A phenylalanine sits on a loop of our target, right beside a lysine, offering a binder an oily ring and a positive charge side by side. The target is a putative PIN family toxin component of a toxin-antitoxin system from Bacteroidota, possibly just one domain of it, and our binder is a nanobody.

Target sequence: MRLILDTNVLVSANIQRSYPYFIVDRVFVDSTLQLCISEELFAEYVEVLNREKFAKFLDFHTRAQALLRDIGTYALKFTPTTKVTLISDEPDNRLLELAETCGADYLVTGNTNDFKMTEYKGTKIVSPKEFFEVLNR

Starting nanobody: QVQLQESGGGLVQAGGSLRLSCAASGSISSDYVLGWYRQAPGKQRELVAVIFGGTTDYADSVKGRFTISRDNAKNTVYLQMDSLRPEDTAVYYCNASSIGYSARDYWGQGTQVTVSS

This is the structural model for those sequences.
Amino acid sequence: MRLILDTNVLVSANIQRSYPYFIVDRVFVDSTLQLCISEELFAEYVEVLNREKFAKFLDFHTRAQALLRDIGTYALKFTPTTKVTLISDEPDNRLLELAETCGADYLVTGNTNDFKMTEYKGTKIVSPKEFFEVLNR
Amino acid sequence: QVQLQESGGGLVQAGGSLRLSCAASGSISSDYVLGWYRQAPGKQRELVAVIFGGTTDYADSVKGRFTISRDNAKNTVYLQMDSLRPEDTAVYYCNASSIGYSARDYWGQGTQVTVSS
Repeated sequence: MRLILDTNVLVSANIQRSYPYFIVDRVFVDSTLQLCISEELFAEYVEVLNREKFAKFLDFHTRAQALLRDIGTYALKFTPTTKVTLISDEPDNRLLELAETCGADYLVTGNTNDFKMTEYKGTKIVSPKEFFEVLNR
Repeated sequence: QVQLQESGGGLVQAGGSLRLSCAASGSISSDYVLGWYRQAPGKQRELVAVIFGGTTDYADSVKGRFTISRDNAKNTVYLQMDSLRPEDTAVYYCNASSIGYSARDYWGQGTQVTVSS
């Protein structure tokens, strides 16, 4: 299955061992899971995971650099060609553009309430807890 | 929109205790790092404590004396301050920092803590 991870999932995974952590860990060991990115989404990952405010968490940036290396190596890369304007927050529209382009099965986000829908053109928009439950069926 | 309101500050003698509260209005759920900062007169604002999920961290100067906690049902974060010293005198600020791309940070107006010798 193809999935997209919102940046807040990656940040949470580098702070604590909870659903975001277990999802990110599973992505790199389960060959049935294919993480999808665009150039814009990966640039967002790099920018956010390098923010100084996360230095307050022990070893955050060390784990973040390892994660970015793995994503850059193993994720499927796409170039969206359509524009989405459904959400006022433009980075969230770019997630929907990627989802449409790659035929994602899931978009995993810590902020499902910021989206106007629970499904977009066949992509289910789910929380980390909801997606972890999908993985363990 | 998130608004943060601190309470619980006041005057206390050295060795005493205070409990600060920070009530959040709006959506300040599990996707925010919550924290306490303080600023003494003539000094820069400094980190006191942070909490995200089950992970906490503290400034060295307060370790063992201060405890941060949160109550998600009440949308409130607490700072329990024990064994207070005169050097803990400051305005204490609550902070909520998004872990998402938006980089939105929210600050309270502050509550004064004064520790007399």

Every structure and every effect on binding here comes from a computer's prediction of the interface, and none is measured. Residues are numbered sequentially along each chain, without an antibody numbering scheme. Each mutant is made from and compared with the parent sequence, meaning the best design so far.

## Ile99Leu

Binder Ile99, in CDR3, nestles against the target's Asn8, Val11, Ser12 and Phe54. Is it true, as a colleague thinks, that Ile99Leu binds more poorly than the parent sequence?

Result: Yes, predicted binding is weaker, and Ile99 stays. The mutant cannot be placed reliably on the target. Leucine has the same volume but branches farther from the backbone, so shape probably matters here.

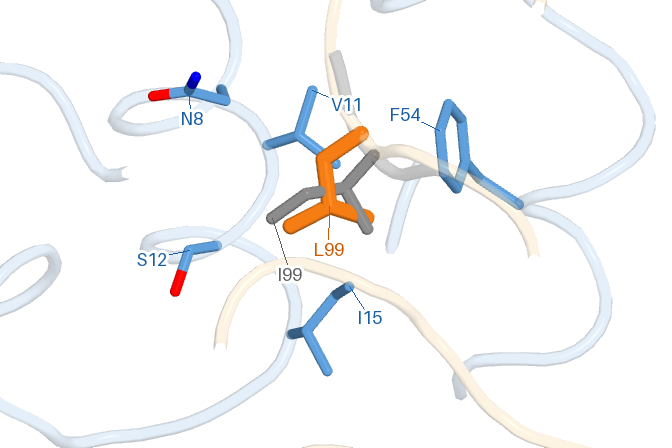
Ile99Leu, with the old side chain gray, the new one orange, and target Asn8, Val11, Ser12 and Phe54 blue. Each close-up shows one of several predicted models, with close polar atoms joined by dashes; only those that persist from model to model count as bonds in the text.

## Ile99Val

Ile99Val keeps isoleucine's branch point at that same patch but removes a carbon. Up, down or flat?

Result: Down, in the prediction, so the change is dropped. No dependable arrangement of the complex emerges. Valine may be too short to fill the space.

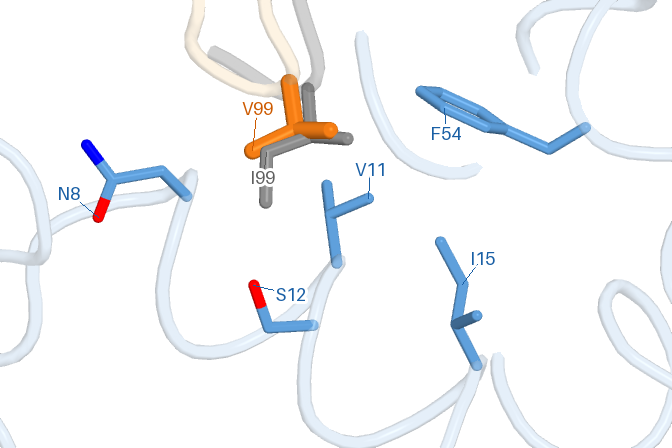
Ile99Val beside target Asn8, Val11, Ser12 and Phe54.

## Phe52Val and Tyr101Phe

Binder Phe52, in CDR2, lies against target Ser12, Ile15, Gln16 and Phe57. Binder Tyr101 meets target Glu44, Val48 and Pro91, and its backbone hydrogen-bonds to Arg51. Is Phe52Val with Tyr101Phe neutral?

Result: No, it is predicted to be very harmful, and neither change is kept. The mutant's position is uncertain. Losing the broad ring at 52 is a plausible cause, but we cannot separate that from losing the tyrosine hydroxyl.

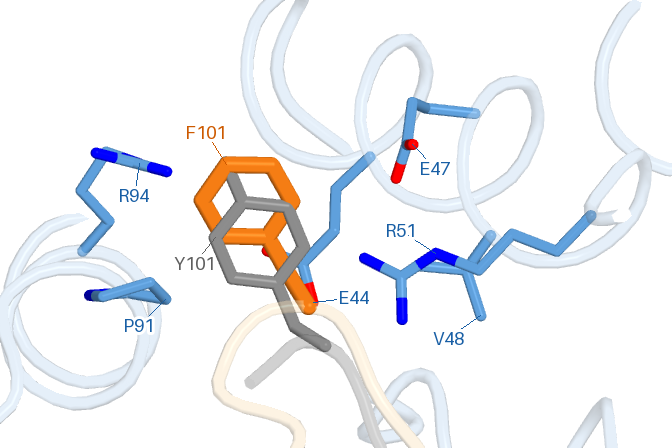
Tyr101Phe among target Glu44, Val48, Arg51 and Pro91.

## Gly53Ser

Binder Gly53, in CDR2, only grazes target Gln16. True or false: Gly53Ser binds less tightly than the parent sequence?

Result: True, by a wide predicted margin, and glycine remains. There is no trustworthy complex to inspect. Perhaps this turn needs glycine's backbone freedom or lacks room for a side chain.

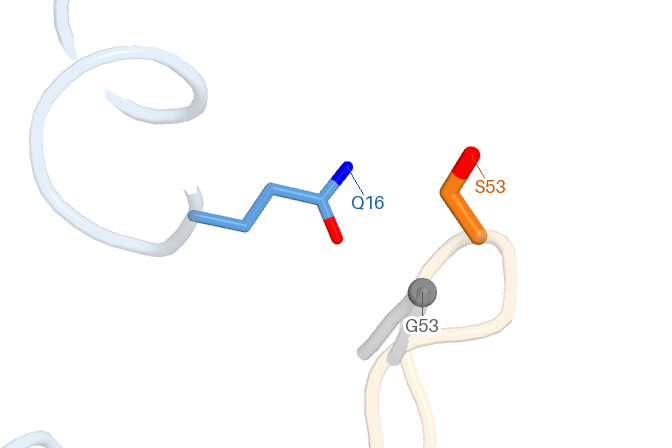
Gly53Ser next to target Gln16.

## Asp31Met

In CDR1, binder Asp31 rests against target Gly110 and Asn111. Imagine a version that differs only by Asp31Met. How would its affinity compare?

Result: Predicted affinity is lower, so Asp31 stays. The binding geometry is unresolved, leaving no contacts to explain the loss.

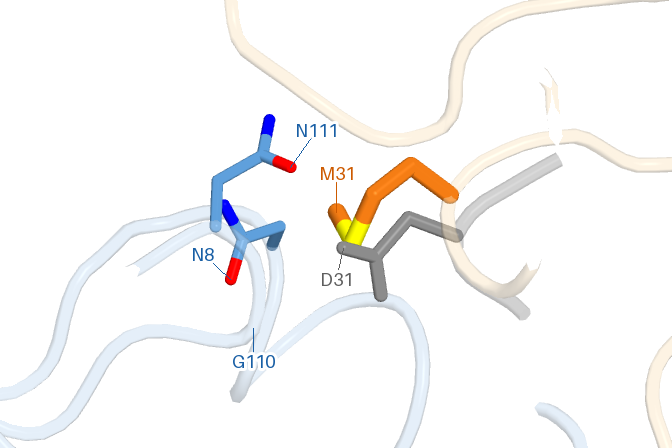
Asp31Met near target Asn8, Gly110 and Asn111.

## Val33Ile

Binder Val33, also in CDR1, touches Phe57, the target's loop phenylalanine. A colleague expects Val33Ile to weaken binding. Do you agree?

Result: It is predicted to bind more strongly, and Val33Ile enters the parent sequence. Ile33 reaches target Phe54 as well as Phe57, so the extra carbon probably fills a hydrophobic gap beside the rings. Elsewhere, binder Ser102 gains a hydrogen bond to target Asp89, while binder Asp105 loses its salt bridge to target Lys53.

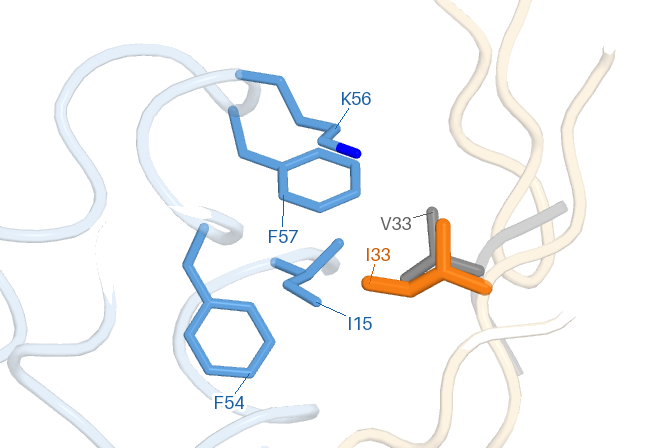
Val33Ile with target Ile15, Phe54, Lys56 and Phe57.

## Ile99Lys

Ile99Lys puts a positive charge where the binder's isoleucine meets target Asn8, Val11, Ser12 and Phe54. Does binding go up, go down or stay flat?

Result: Computed binding goes sharply down, and the change is discarded. No convincing fit to the target is found. Burying a charge without a partner is costly, which may be the trouble here.

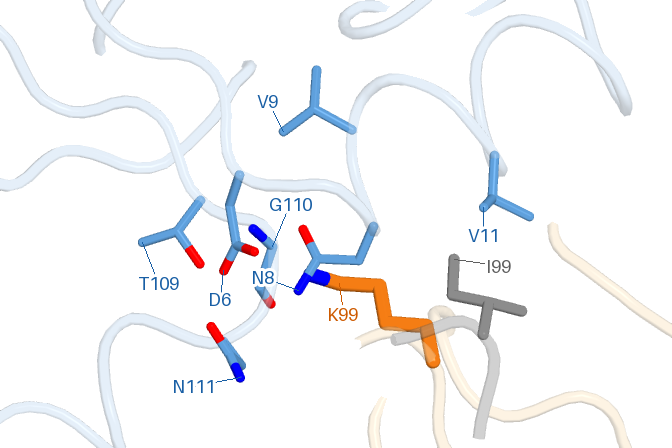
Ile99Lys, laid onto the parent's pose, with target residues including Asp6, Asn8, Val11 and Gly110.

## Asp31Leu

In the current parent sequence, Asp31 just brushes target Asn8, Gly110 and Asn111. Is Asp31Leu a neutral change?

Result: Yes, about neutral as modelled, and the parent sequence stands. Leucine sits more snugly against those residues, but binder Ser102 loses its hydrogen bond to target Asp89. The gain and loss may cancel.

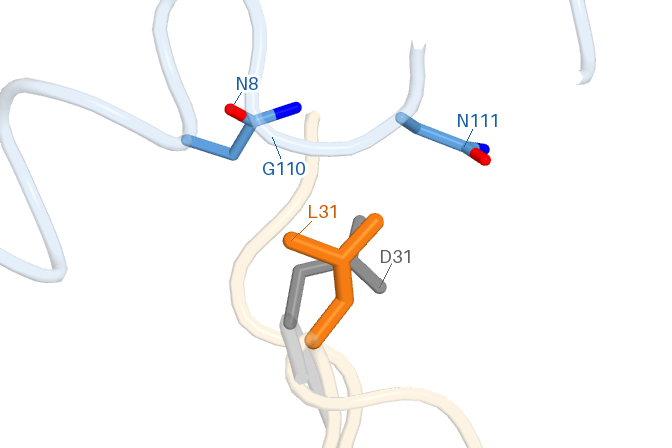
Asp31Leu beside target Asn8, Gly110 and Asn111.

## Asp57Asn

Binder Asp57, in CDR2, makes only glancing contact with target Lys56. True or false: Asp57Asn loosens binding?

Result: False. Predicted binding is far tighter, and Asp57Asn is carried forward. Asn57 hydrogen-bonds to the backbone of target Lys56. An amide can donate to a backbone carbonyl, whereas a carboxylate would repel it, so the gain may come from shedding the negative charge as much as from the new bond.

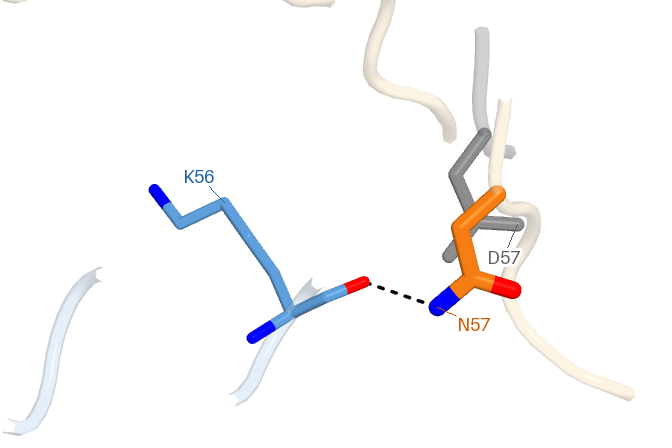
Asp57Asn next to target Lys56.

## Thr55Gly and Asn57Arg

Binder Thr55 leans on target Ile15 and Phe57 and hydrogen-bonds to the Ile15 backbone, while binder Asn57 holds the backbone of target Lys56. Picture Thr55Gly and Asn57Arg together. What happens to affinity?

Result: Modelled affinity is much lower, and both are rejected. Arg57 keeps the backbone bond and lies along target Lys56. Gly55 bonds through its backbone to target Gln16 but gives up threonine's contacts. That loss is a likely culprit, though neither change is tested alone.

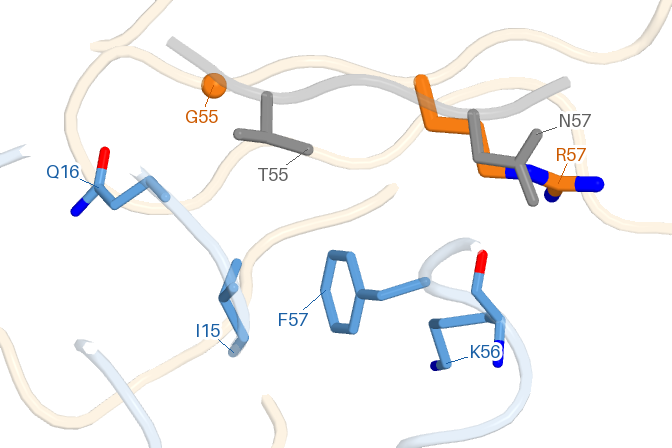
Thr55Gly and Asn57Arg with target Ile15, Gln16, Lys56 and Phe57.

## Ser97Glu and Ala103Asp

In the binder's CDR3, Ser97 hydrogen-bonds to target Lys53, and Ala103 scarcely reaches target Arg51. Does Ser97Glu with Ala103Asp bind more poorly, as a colleague suspects?

Result: No, predicted binding is stronger, and both join the parent sequence. Glu97 forms a salt bridge with target Lys56 in place of serine's bond. Asp103 settles against target Arg51 and pairs with the charges of both Arg51 and Lys53. The acids appear to complement this basic stretch, though we cannot divide the credit.

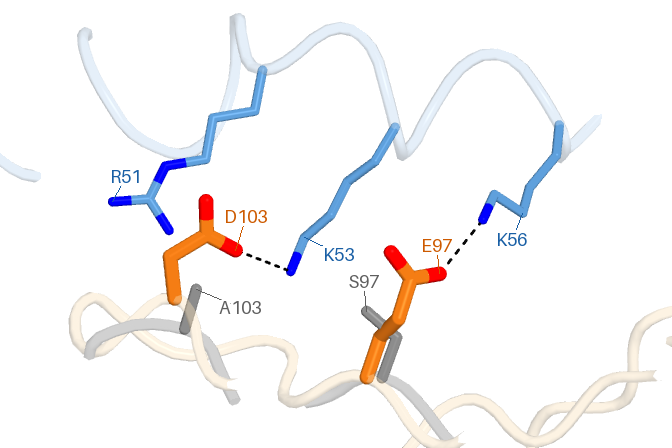
Ser97Glu and Ala103Asp with target Arg51, Lys53 and Lys56.

## Phe52Met and Gly53Leu

Binder Phe52 spans target Ser12, Ile15, Gln16 and Phe57, and its neighbor Gly53 skims Gln16. Up, down or flat after Phe52Met with Gly53Leu?

Result: Far down, by prediction, so neither is retained. Met52 keeps only target Ser12 and Ile15, while Leu53 contacts Gln16 and bonds to it through the backbone. Binder Gly54 and Thr55 lose their hydrogen bonds to target Gln16 and Ile15, and Thr55 leaves target Phe57. Together the changes seem to unseat CDR2.

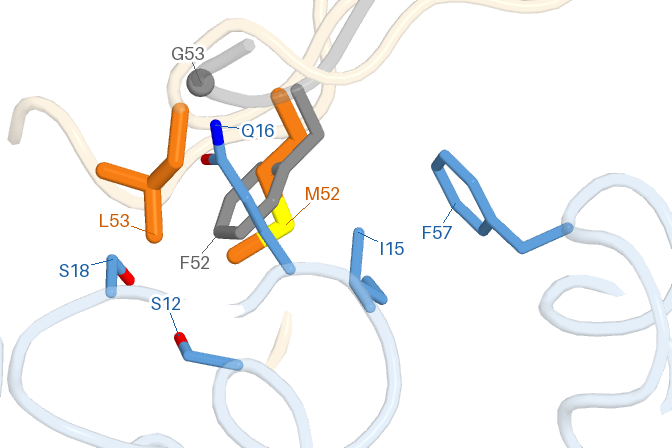
Phe52Met and Gly53Leu among target Ser12, Ile15, Gln16 and Phe57.

## Ile99Phe and Ser102Arg

Binder Ile99 still meets target Asn8, Val11, Ser12 and Phe54, and binder Ser102 hydrogen-bonds to target Asp89. Is Ile99Phe with Ser102Arg neutral?

Result: No, the computed loss is large, and the pair is set aside. Phe99 loses touch with target Ser12. Arg102 forms a salt bridge with target Asp89, and binder Glu97 adds one with target Lys53. The new charge pairs apparently cannot make up for a poorer fit of the bulkier side chains.

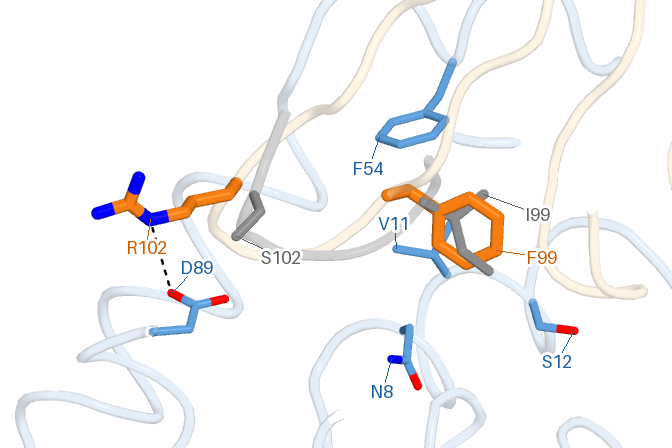
Ile99Phe and Ser102Arg with target Asn8, Val11, Ser12, Phe54 and Asp89.

## Asp31Asn

Binder Asp31 now hydrogen-bonds to target Asn8 and rests on Gly110. True or false: Asp31Asn binds less tightly?

Result: False. Predicted binding is roughly equal, and Asp31 stays. Asn31 remains against target Gly110 and bonds to its backbone and to Asn111 instead of Asn8, while binder Asp103 loses its salt bridge to target Arg51. This looks like an even trade, suggesting that the charge at 31 is dispensable.

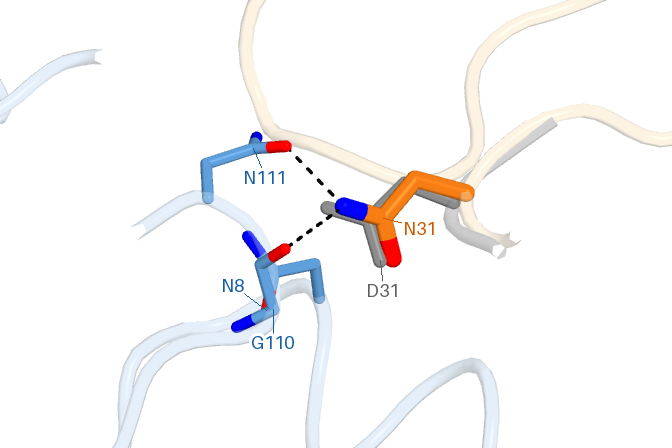
Asp31Asn near target Asn8, Gly110 and Asn111.

## Ile99Phe

Now imagine Ile99Phe alone, replacing the isoleucine that touches target Asn8, Val11, Ser12 and Phe54. How would affinity compare with that of the parent sequence?

Result: It is predicted to be lower, so isoleucine remains. The ring again misses target Ser12, and binder Asp31 slips off target Gly110. Phenylalanine probably matches this surface less well. Since the earlier double mutant fares worse still, Ser102Arg seems to add its own cost, at least alongside Phe99.

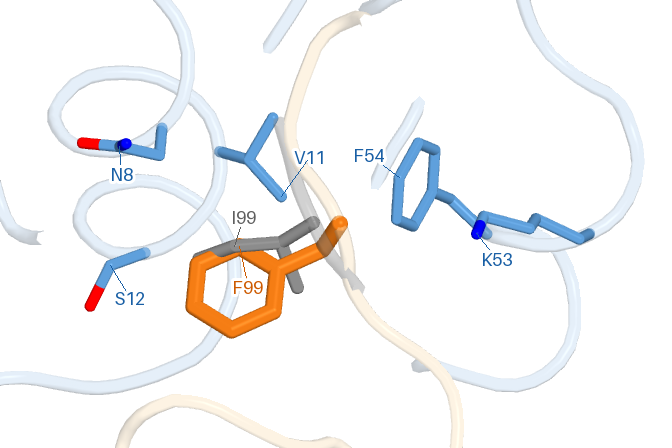
Ile99Phe beside target Asn8, Val11, Ser12 and Phe54.

## Gly100Arg

The backbone of binder Gly100, in CDR3, hydrogen-bonds to target Arg51. A colleague thinks Gly100Arg binds more poorly. What is your opinion?

Result: The prediction sides with the colleague, by a large margin, and Gly100 is kept. Arg100 preserves the backbone bond, forms a salt bridge with target Glu44 and touches Pro91, but the nanobody shifts. Binder Asp31, Ile33 and Val50 lose contact with target Gly110, Phe57 and Lys56, respectively. Although binder Ser30 gains a bond to target Asn111, Asp31 lands near the like charge of target Asp89. Making room for arginine probably costs more than its bridge returns.

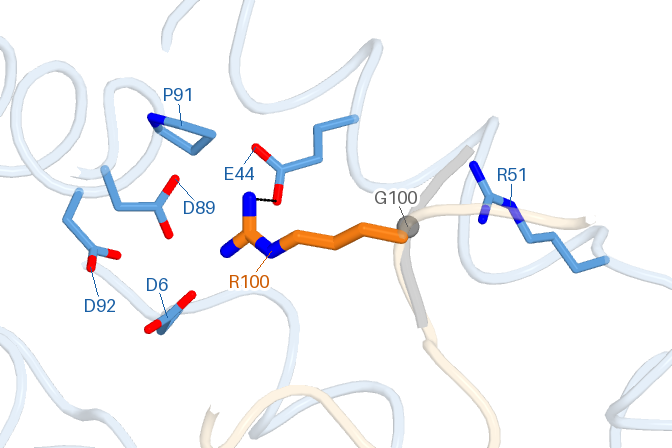
Gly100Arg, with the parent laid onto the mutant's pose, near target Glu44, Arg51, Asp89 and Pro91.

## Ile33Gln

Binder Ile33 lies against the rings of target Phe54 and Phe57. After Ile33Gln, is binding up, down or flat?

Result: Steeply down, as computed, and Ile33 stays. Gln33 touches target Lys56 and Phe57 but loses Phe54, while binder Asp31 picks up target Asn111. A polar amide is probably a poor partner for the rings, and like valine it leaves Phe54 untouched.

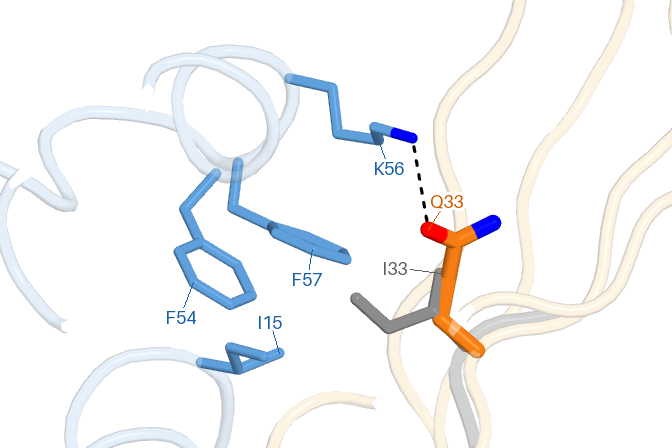
Ile33Gln with target Ile15, Phe54, Lys56 and Phe57.

## Asn57Lys

Binder Asn57 hydrogen-bonds to the backbone of target Lys56. Is Asn57Lys neutral as far as binding goes?

Result: Yes, predicted binding is about the same, and Asn57 is retained. Lys57 hardly meets target Lys56. Binder Tyr37 loses its hydrogen bond to that residue, and binder Phe52 parts from target Phe57. The contacts do not explain why this costs so little, but the outcome suggests that removing aspartate's charge matters more than asparagine's bond.

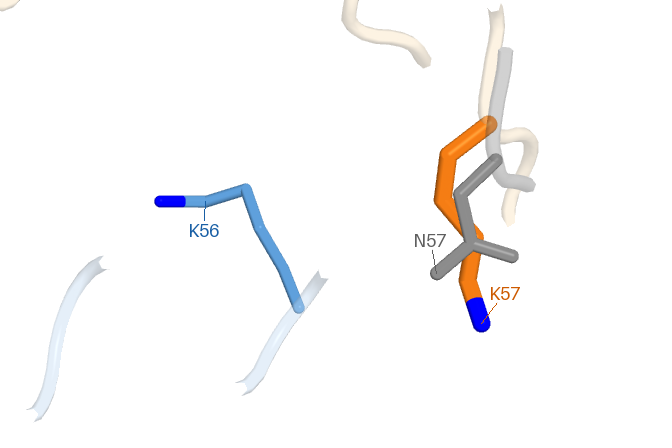
Asn57Lys next to target Lys56.

## What this target wants

The best design carries Val33Ile, Asp57Asn, Ser97Glu and Ala103Asp. It is predicted to bind far better than the starting nanobody, with a confidently modelled interface.

Final sequence: QVQLQESGGGLVQAGGSLRLSCAASGSISSDYILGWYRQAPGKQRELVAVIFGGTTNYADSVKGRFTISRDNAKNTVYLQMDSLRPEDTAVYYCNAESIGYSDRDYWGQGTQVTVSS

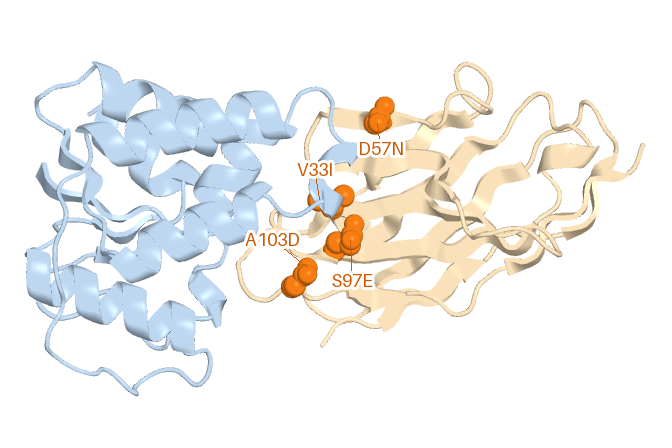
The whole final complex, with the target pale blue, the binder pale orange, and side chains that differ from the start as orange spheres.

The predictions favor closely fitted hydrophobic side chains over the target's Val11, Ile15, Phe54 and Phe57. On the binder, that means isoleucine at 99, where leucine, valine, phenylalanine and lysine all fall short, and isoleucine at 33 to reach both rings. Binder Phe52, Thr55 and Tyr101 also look worth keeping, although each is changed only as part of a pair.

Around that core, they favor acids at binder 97 and 103, taken together, facing target Arg51, Lys53 and Lys56. Yet a nearby lysine does not always call for an acid: at binder 57, beside the target's backbone, asparagine or lysine is preferred to aspartate. Binder 31 is more forgiving, accepting aspartate, asparagine or leucine, though methionine fares worse.

The predictions argue against replacing the binder's glycines at 53 and 100, putting polar side chains into the hydrophobic core, and adding a bulky arginine whose salt bridge comes at the expense of the surrounding fit.